User: An aspartate sits on a helix beside an exposed strand in Prp, the ribosomal processing cysteine protease of Bacillota. What does a nanobody need to bind there?

The target sequence: MIVIRRQTDGITVTGHAGYAEPGKDIVCAAVSALLQTFIESVDKQTTGKLKCDIRAGNALVRYGNLSADVKLLLDSFFIGVQMIADAYPDYVRVIV

The starting nanobody: QVQLQESGGGLVQTGGSLRLSCKASGRSFSDYMMAWSRQAPGKQREFVASISRGGNVEYYSGSVKGRFTVSRDNAKETVYLQMNDLKPEDSAVYYCAALSFLFLPFSESLVEYWGRGTQVTVSS

Backbone model:
């Protein structure tokens, strides 16, 4: 199961979906695409700064005070991962 | 075609600091995300840090625990790794890498260009 947590100063993504083998897991791929889109969008479309800590099966994205544009991107990310969690409740859980 | 050359490695005492540089030559340095990896003897090469094209997003492995800082200067076509509070387990050859896109988790298969590496040795 992937667990996605929204915290005041960041996001954590922990675990593995276990939907399919590594490299074929469409649930892991969908969550990863949304996370990377968020990070790239902050970089390309805002002046916001992120620090990302990466471990095996875990990611921590940290941010300071959210500007309105970064918050919009963050809210969009959580809409997307909630849609995945609703479609794959045995594999993805969102904690706000 | 991009060529990468690391410098700034050497011998340092535990608790010391080093700053690595990686100078790029070739086209379009600003089009690449830049990364640092390291390889200790007998171990697989591991991700250390990377930085986005604009320098606003920094990525770190958990193993460096906030002791390292990656930065870049696009005008000088150079990426840096500031290493503080160095420990014997940080001893490795450090490689600079250029990639167009980073998937999580980091995959070396995404690297388009590798540097030659620079040796860092931390003595106790």

Expert: All structures and binding effects here come from evaluating computer-built interfaces, not from measurement. Numbering is sequential along each chain, with no antibody scheme.

That aspartate is the target's Asp43. In the binder's CDR2, Ser52 hydrogen-bonds to it and Val57 rests against it. Binder residues Asn56, Glu58, Tyr60 and Gly62 pair backbone to backbone with the target strand at Leu50, Cys52 and Ile54, while Leu104 in CDR3 leans on Ile54. This design is our first reference.

User: What do the binder changes M33F and V57Y do in round one?

Expert: Predicted binding is weaker, so the reference stays. Met33 in CDR1 only grazes the target's Glu40, whereas Val57 fits against Asp43 and Leu50. The variant has no reliable placement. A tyrosine ring may be too large between helix and strand, but either change could be responsible.

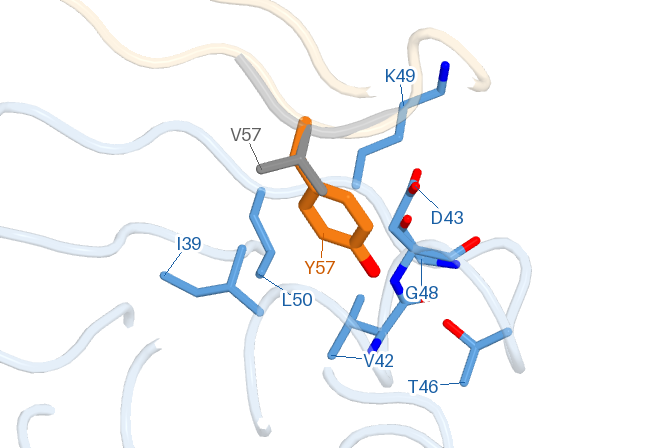
V57Y overlaid on the earlier pose, with the old side chain gray, the new one orange, and target residues including Asp43 and Leu50 blue. Only one of the repeated predictions is pictured each time, with dashes for its possible hydrogen bonds; the text counts only contacts that most of the models share.

User: How about N56I with F101K?

Expert: The pair comes out behind in the prediction. Asn56 pairs with the backbone of the target's Leu50, while Phe101 in CDR3 has no lasting contact. The new pose is uncertain. Branched isoleucine may resist a turn shape that asparagine adopts easily, though the lysine could also matter.

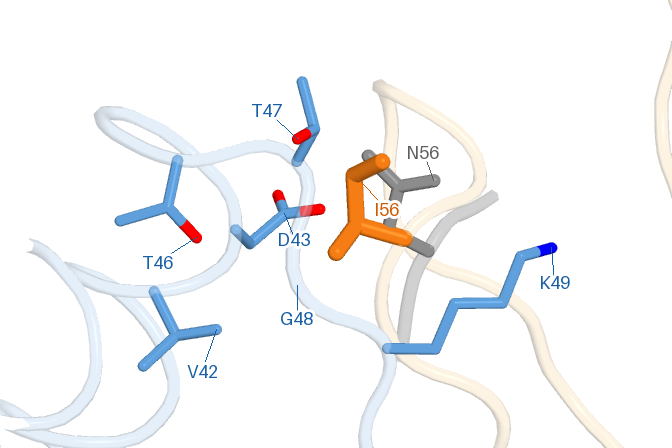
N56I near the target's Asp43, Gly48 and Lys49.

User: And E58V alone?

Expert: It weakens predicted binding. Glu58 bonds through its backbone to the target's Leu50 and Cys52. Valine could in principle do the same, yet the variant finds no dependable pose, so those bonds do not explain the loss. Glutamate's charge may suit the target's nearby Lys51.

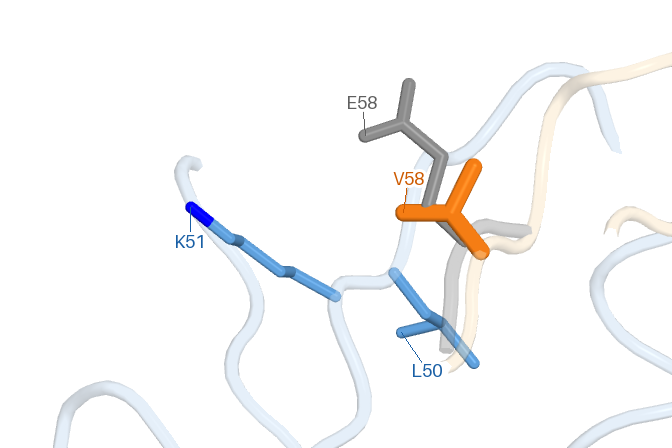
E58V beside the target's Leu50 and Lys51.

User: What happens with V57K and F101S?

Expert: Predicted binding is much weaker. Val57's fit against the target's Asp43 and Leu50 gives way to an unresolved arrangement. Lysine might seem a natural partner for aspartate, but it probably puts charge into a largely greasy space. Replacing Phe101, which has no steady partner, may contribute.

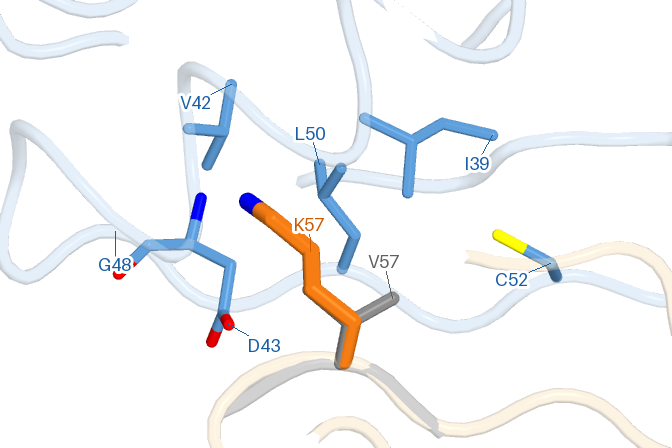
V57K superimposed on the earlier pose, among the target's Ile39, Asp43 and Leu50.

User: What about F103Y?

Expert: The prediction is essentially level, and the starting design remains the reference. Either ring at this CDR3 position just brushes the target's Gln36, so the added hydroxyl appears to have little to do.

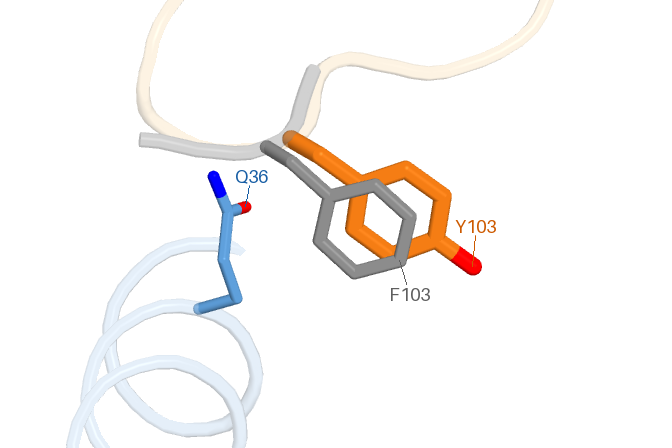
F103Y next to the target's Gln36.

User: How do R53Q and V57I fare?

Expert: They come out ahead in the prediction and form the new reference. Arg53 in CDR2 holds a positive charge near the target's Lys44; neutral glutamine lightly touches Lys44 and Asp43. Ile57 keeps valine's partners, Asp43 and Leu50, with an extra carbon. Less repulsion and fuller packing are both plausible, and this round cannot separate them.

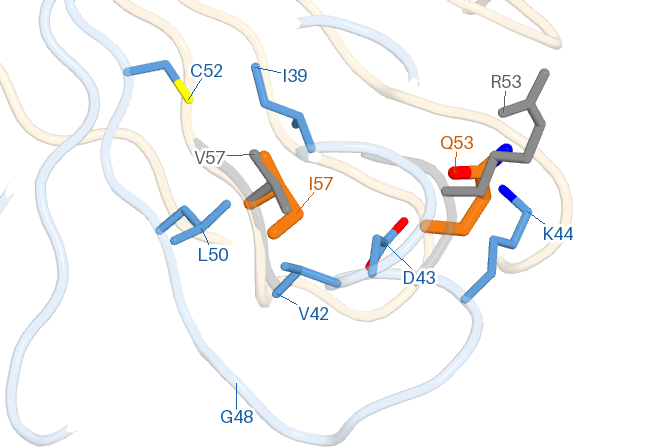
V57I and R53Q with the target's Asp43, Lys44 and Leu50.

User: What comes of E58N, Y59H and L104T together?

Expert: They fall far behind the reference in the prediction. In the reference, Glu58 pairs with the target strand and lies against Lys51, Tyr59 covers Ile39 and Cys52, and Leu104 contacts Gln36 and Ile54. The variant cannot be placed with confidence. Smaller, more polar side chains may leave that hydrophobic surface poorly covered.

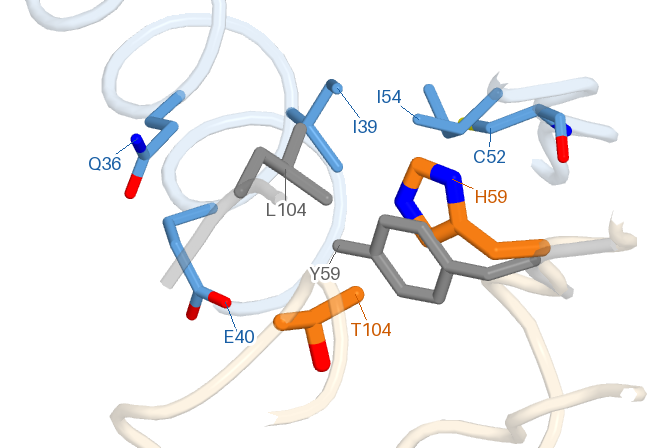
Y59H and L104T laid over the earlier pose, near the target's Gln36, Ile39, Cys52 and Ile54.

User: And G54N, F103G and P105D?

Expert: Predicted binding is stronger, and all three join the reference. Gly54 in CDR2 has no steady contact, but Asn54 rests on the target's Asp43 and hydrogen-bonds to its backbone. Binder Ser52 gains packing on Asp43, and Asn56 gains hydrogen bonds to it. In CDR3, Gly103 still grazes Gln36, and Asp105 brushes Ile54 where proline has no partner.

Some packing disappears: binder Asn56, Tyr59 and Leu104 lose it with Lys49, Ile39 and Ile54, respectively. The richer network around Asp43 may outweigh that, although no single change is isolated.

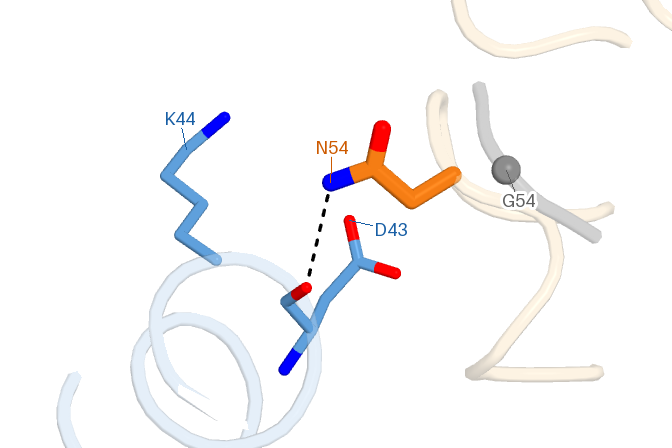
G54N beside the target's Asp43 and Lys44.

User: What does S52Y do?

Expert: It makes predicted binding far weaker. Ser52 both touches and hydrogen-bonds to the target's Asp43, and with tyrosine no trustworthy pose emerges. Both have a hydroxyl, but tyrosine carries it beyond a large ring that probably overshoots the aspartate and crowds the helix.

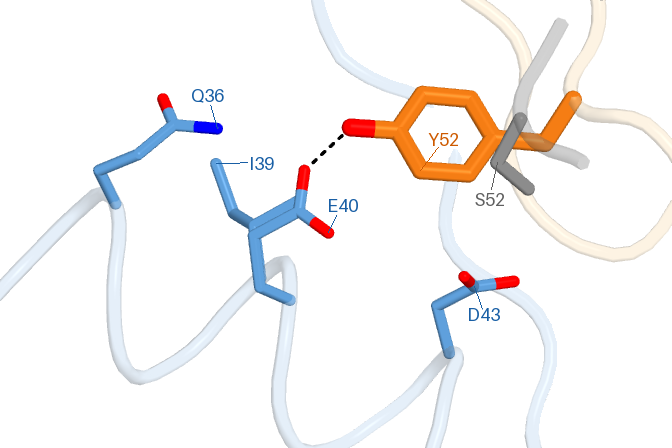
S52Y facing the target's Ile39, Glu40 and Asp43.

User: How about Q53W with I57T?

Expert: This pair lands far behind in the prediction. Gln53 hardly reaches the target's Asp43, but Ile57 nestles among Ile39, Val42, Asp43 and Leu50. The variant's contacts are uncertain. Threonine would offer that pocket less hydrocarbon, and tryptophan's bulk could add its own penalty.

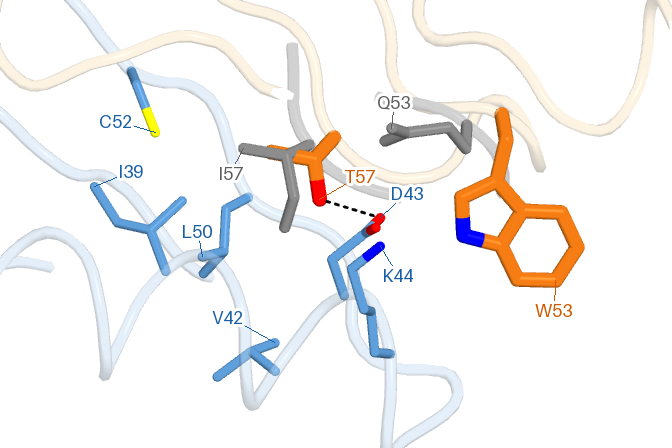
I57T and Q53W with the target's Ile39, Val42, Asp43 and Leu50.

User: What about N56D, L102I and L104V?

Expert: Much weaker binding is predicted, with no settled pose. Asn56 hydrogen-bonds to the target's Asp43 and Lys49, and aspartate would replace its donor amide with a negative charge beside Asp43. In CDR3, Leu102 skims the target's Gln36 and Leu104 lies on Leu35 and Gln36, so reshaping them may cost something too.

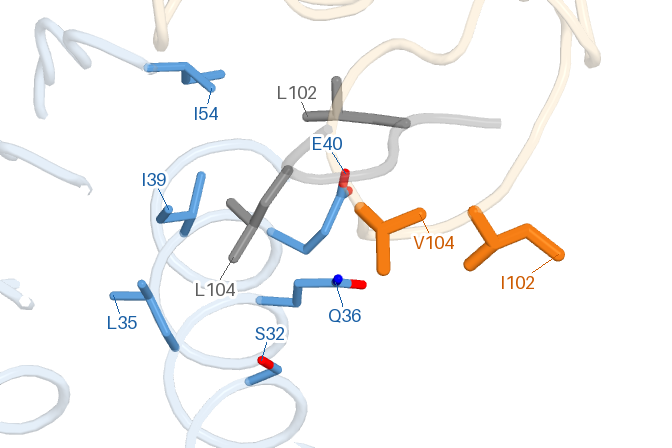
L104V and L102I overlaid on the earlier pose, near the target's Leu35, Gln36 and Ile39.

User: And N54M with Y59H?

Expert: The prediction puts them far behind. Asn54 bonds to the backbone of the target's Asp43, and Tyr59 covers Cys52 and Ile54; where their replacements sit is unclear. Methionine lacks the amide and histidine offers a smaller, more polar ring, so both patches may suffer.

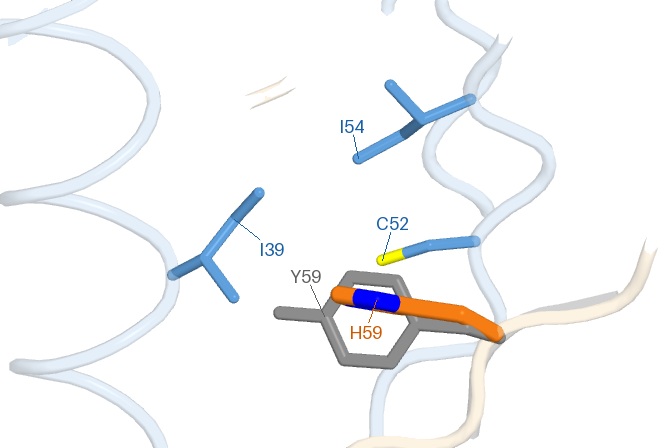
Y59H by the target's Ile39, Cys52 and Ile54.

User: What follows from N54F and N56A?

Expert: Predicted binding drops sharply. Both asparagines hydrogen-bond to the target's Asp43, and Asn56 also reaches Lys49. Neither new side chain can make such bonds, which may be why no convincing pose appears. Their separate costs remain unknown.

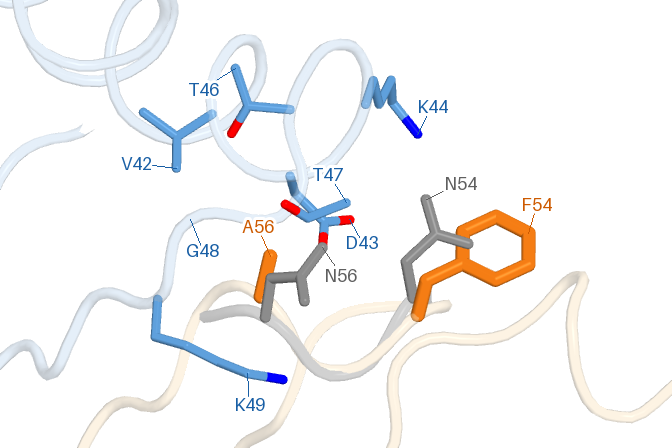
N56A and N54F superimposed on the earlier pose, around the target's Asp43, Lys44 and Lys49.

User: How does Y59K do by itself?

Expert: It comes out far behind in the prediction. Lys59 still touches the target's Cys52 and Ile54, but binder Asn54 loses its packing on Asp43 and Asn56 loses a hydrogen bond to it. The broad ring may brace CDR2 in a way that a flexible, charged chain cannot, even with the same neighbours.

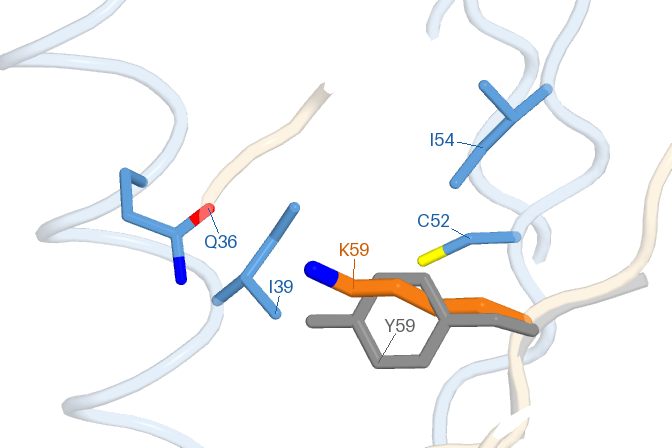
Y59K against the target's Ile39, Cys52 and Ile54.

User: And S52G?

Expert: Binding is predicted to be weaker. Glycine gives up serine's hydrogen bond and scarcely meets the target's Asp43, and binder Asn56 loses bonds to that residue too. Together with S52Y, this suggests the position needs both small size and a hydroxyl.

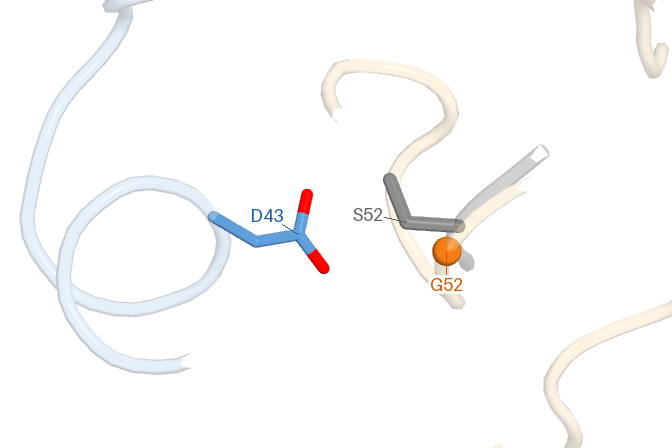
S52G beside the target's Asp43.

User: What happens with L99G?

Expert: Predicted binding strengthens, making this the reference. Neither leucine nor glycine at this CDR3 position has a steady target contact, but binder Leu104 regains its packing on Ile54. Glycine may let the loop settle differently, an indirect effect.

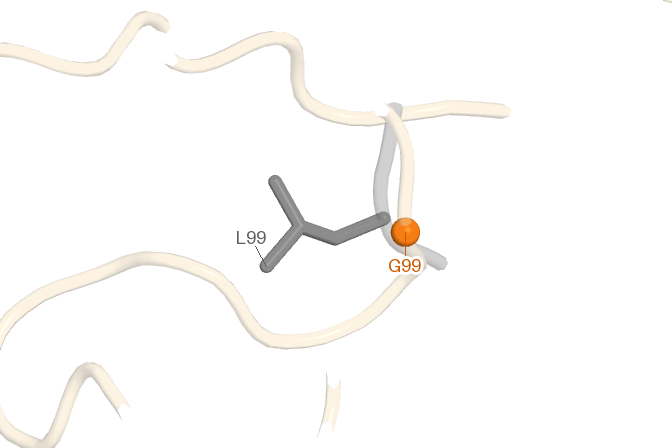
L99G, with no target residue close enough to show.

User: What about S100R with S107D?

Expert: They come out ahead in the prediction and are carried forward. Neither CDR3 position holds on to the target before or after, although binder Leu102 now rests on Gln36. The new charges might shape the loop, but the contacts do not establish how, or which change matters.

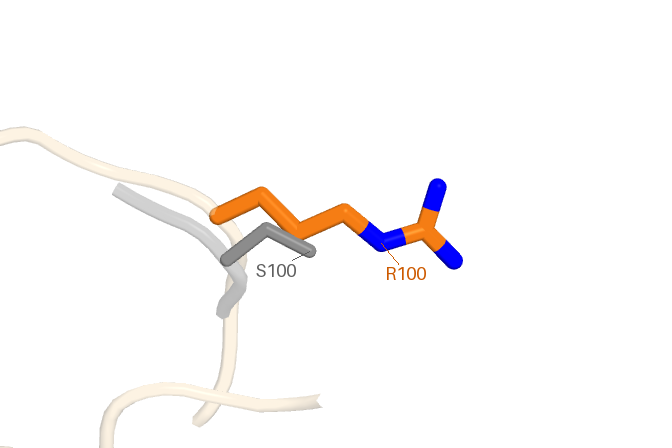
S100R, with no target residue near enough to draw.

User: Which design is best overall, and what does this target want?

Expert: The best carries R53Q, G54N, V57I, L99G, S100R, F103G, P105D and S107D. Its predicted binding is much stronger than the starting design's, and its modelled interface is confident.

Its sequence: QVQLQESGGGLVQTGGSLRLSCKASGRSFSDYMMAWSRQAPGKQREFVASISQNGNIEYYSGSVKGRFTVSRDNAKETVYLQMNDLKPEDSAVYYCAAGRFLGLDFDESLVEYWGRGTQVTVSS

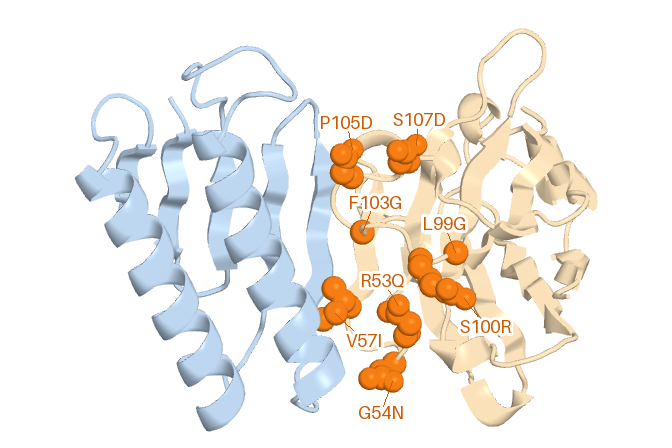
The whole final complex, with the target pale blue, the binder pale orange and side chains that differ from the start as orange spheres.

The predictions favor a binder that pairs with the target strand while surrounding Asp43 with compact, neutral hydrogen-bonding groups. The backbones of binder residues 56, 58, 60 and 62 do the pairing, with glutamate preferred to valine at 58. Ser52, Asn54 and Asn56 hold the aspartate, with the clearest evidence for serine.

They also favor hydrophobic cover between helix and strand: binder Ile57 against Ile39, Val42 and Leu50, an aromatic Tyr59 over Ile39, Cys52 and Ile54, and Leu104 on Leu35, Ile39 and Ile54. Binder Leu102 adds contact with Gln36, and CDR3 changes outside the interface may help position both leucines.

In the binder, the predictions argue against tyrosine or glycine at 52 and lysine at 59. Less certainly, because those changes come in groups, they disfavor a positive charge at 53, losing the amides at 54 and 56, and bulky, charged or polar replacements at 57.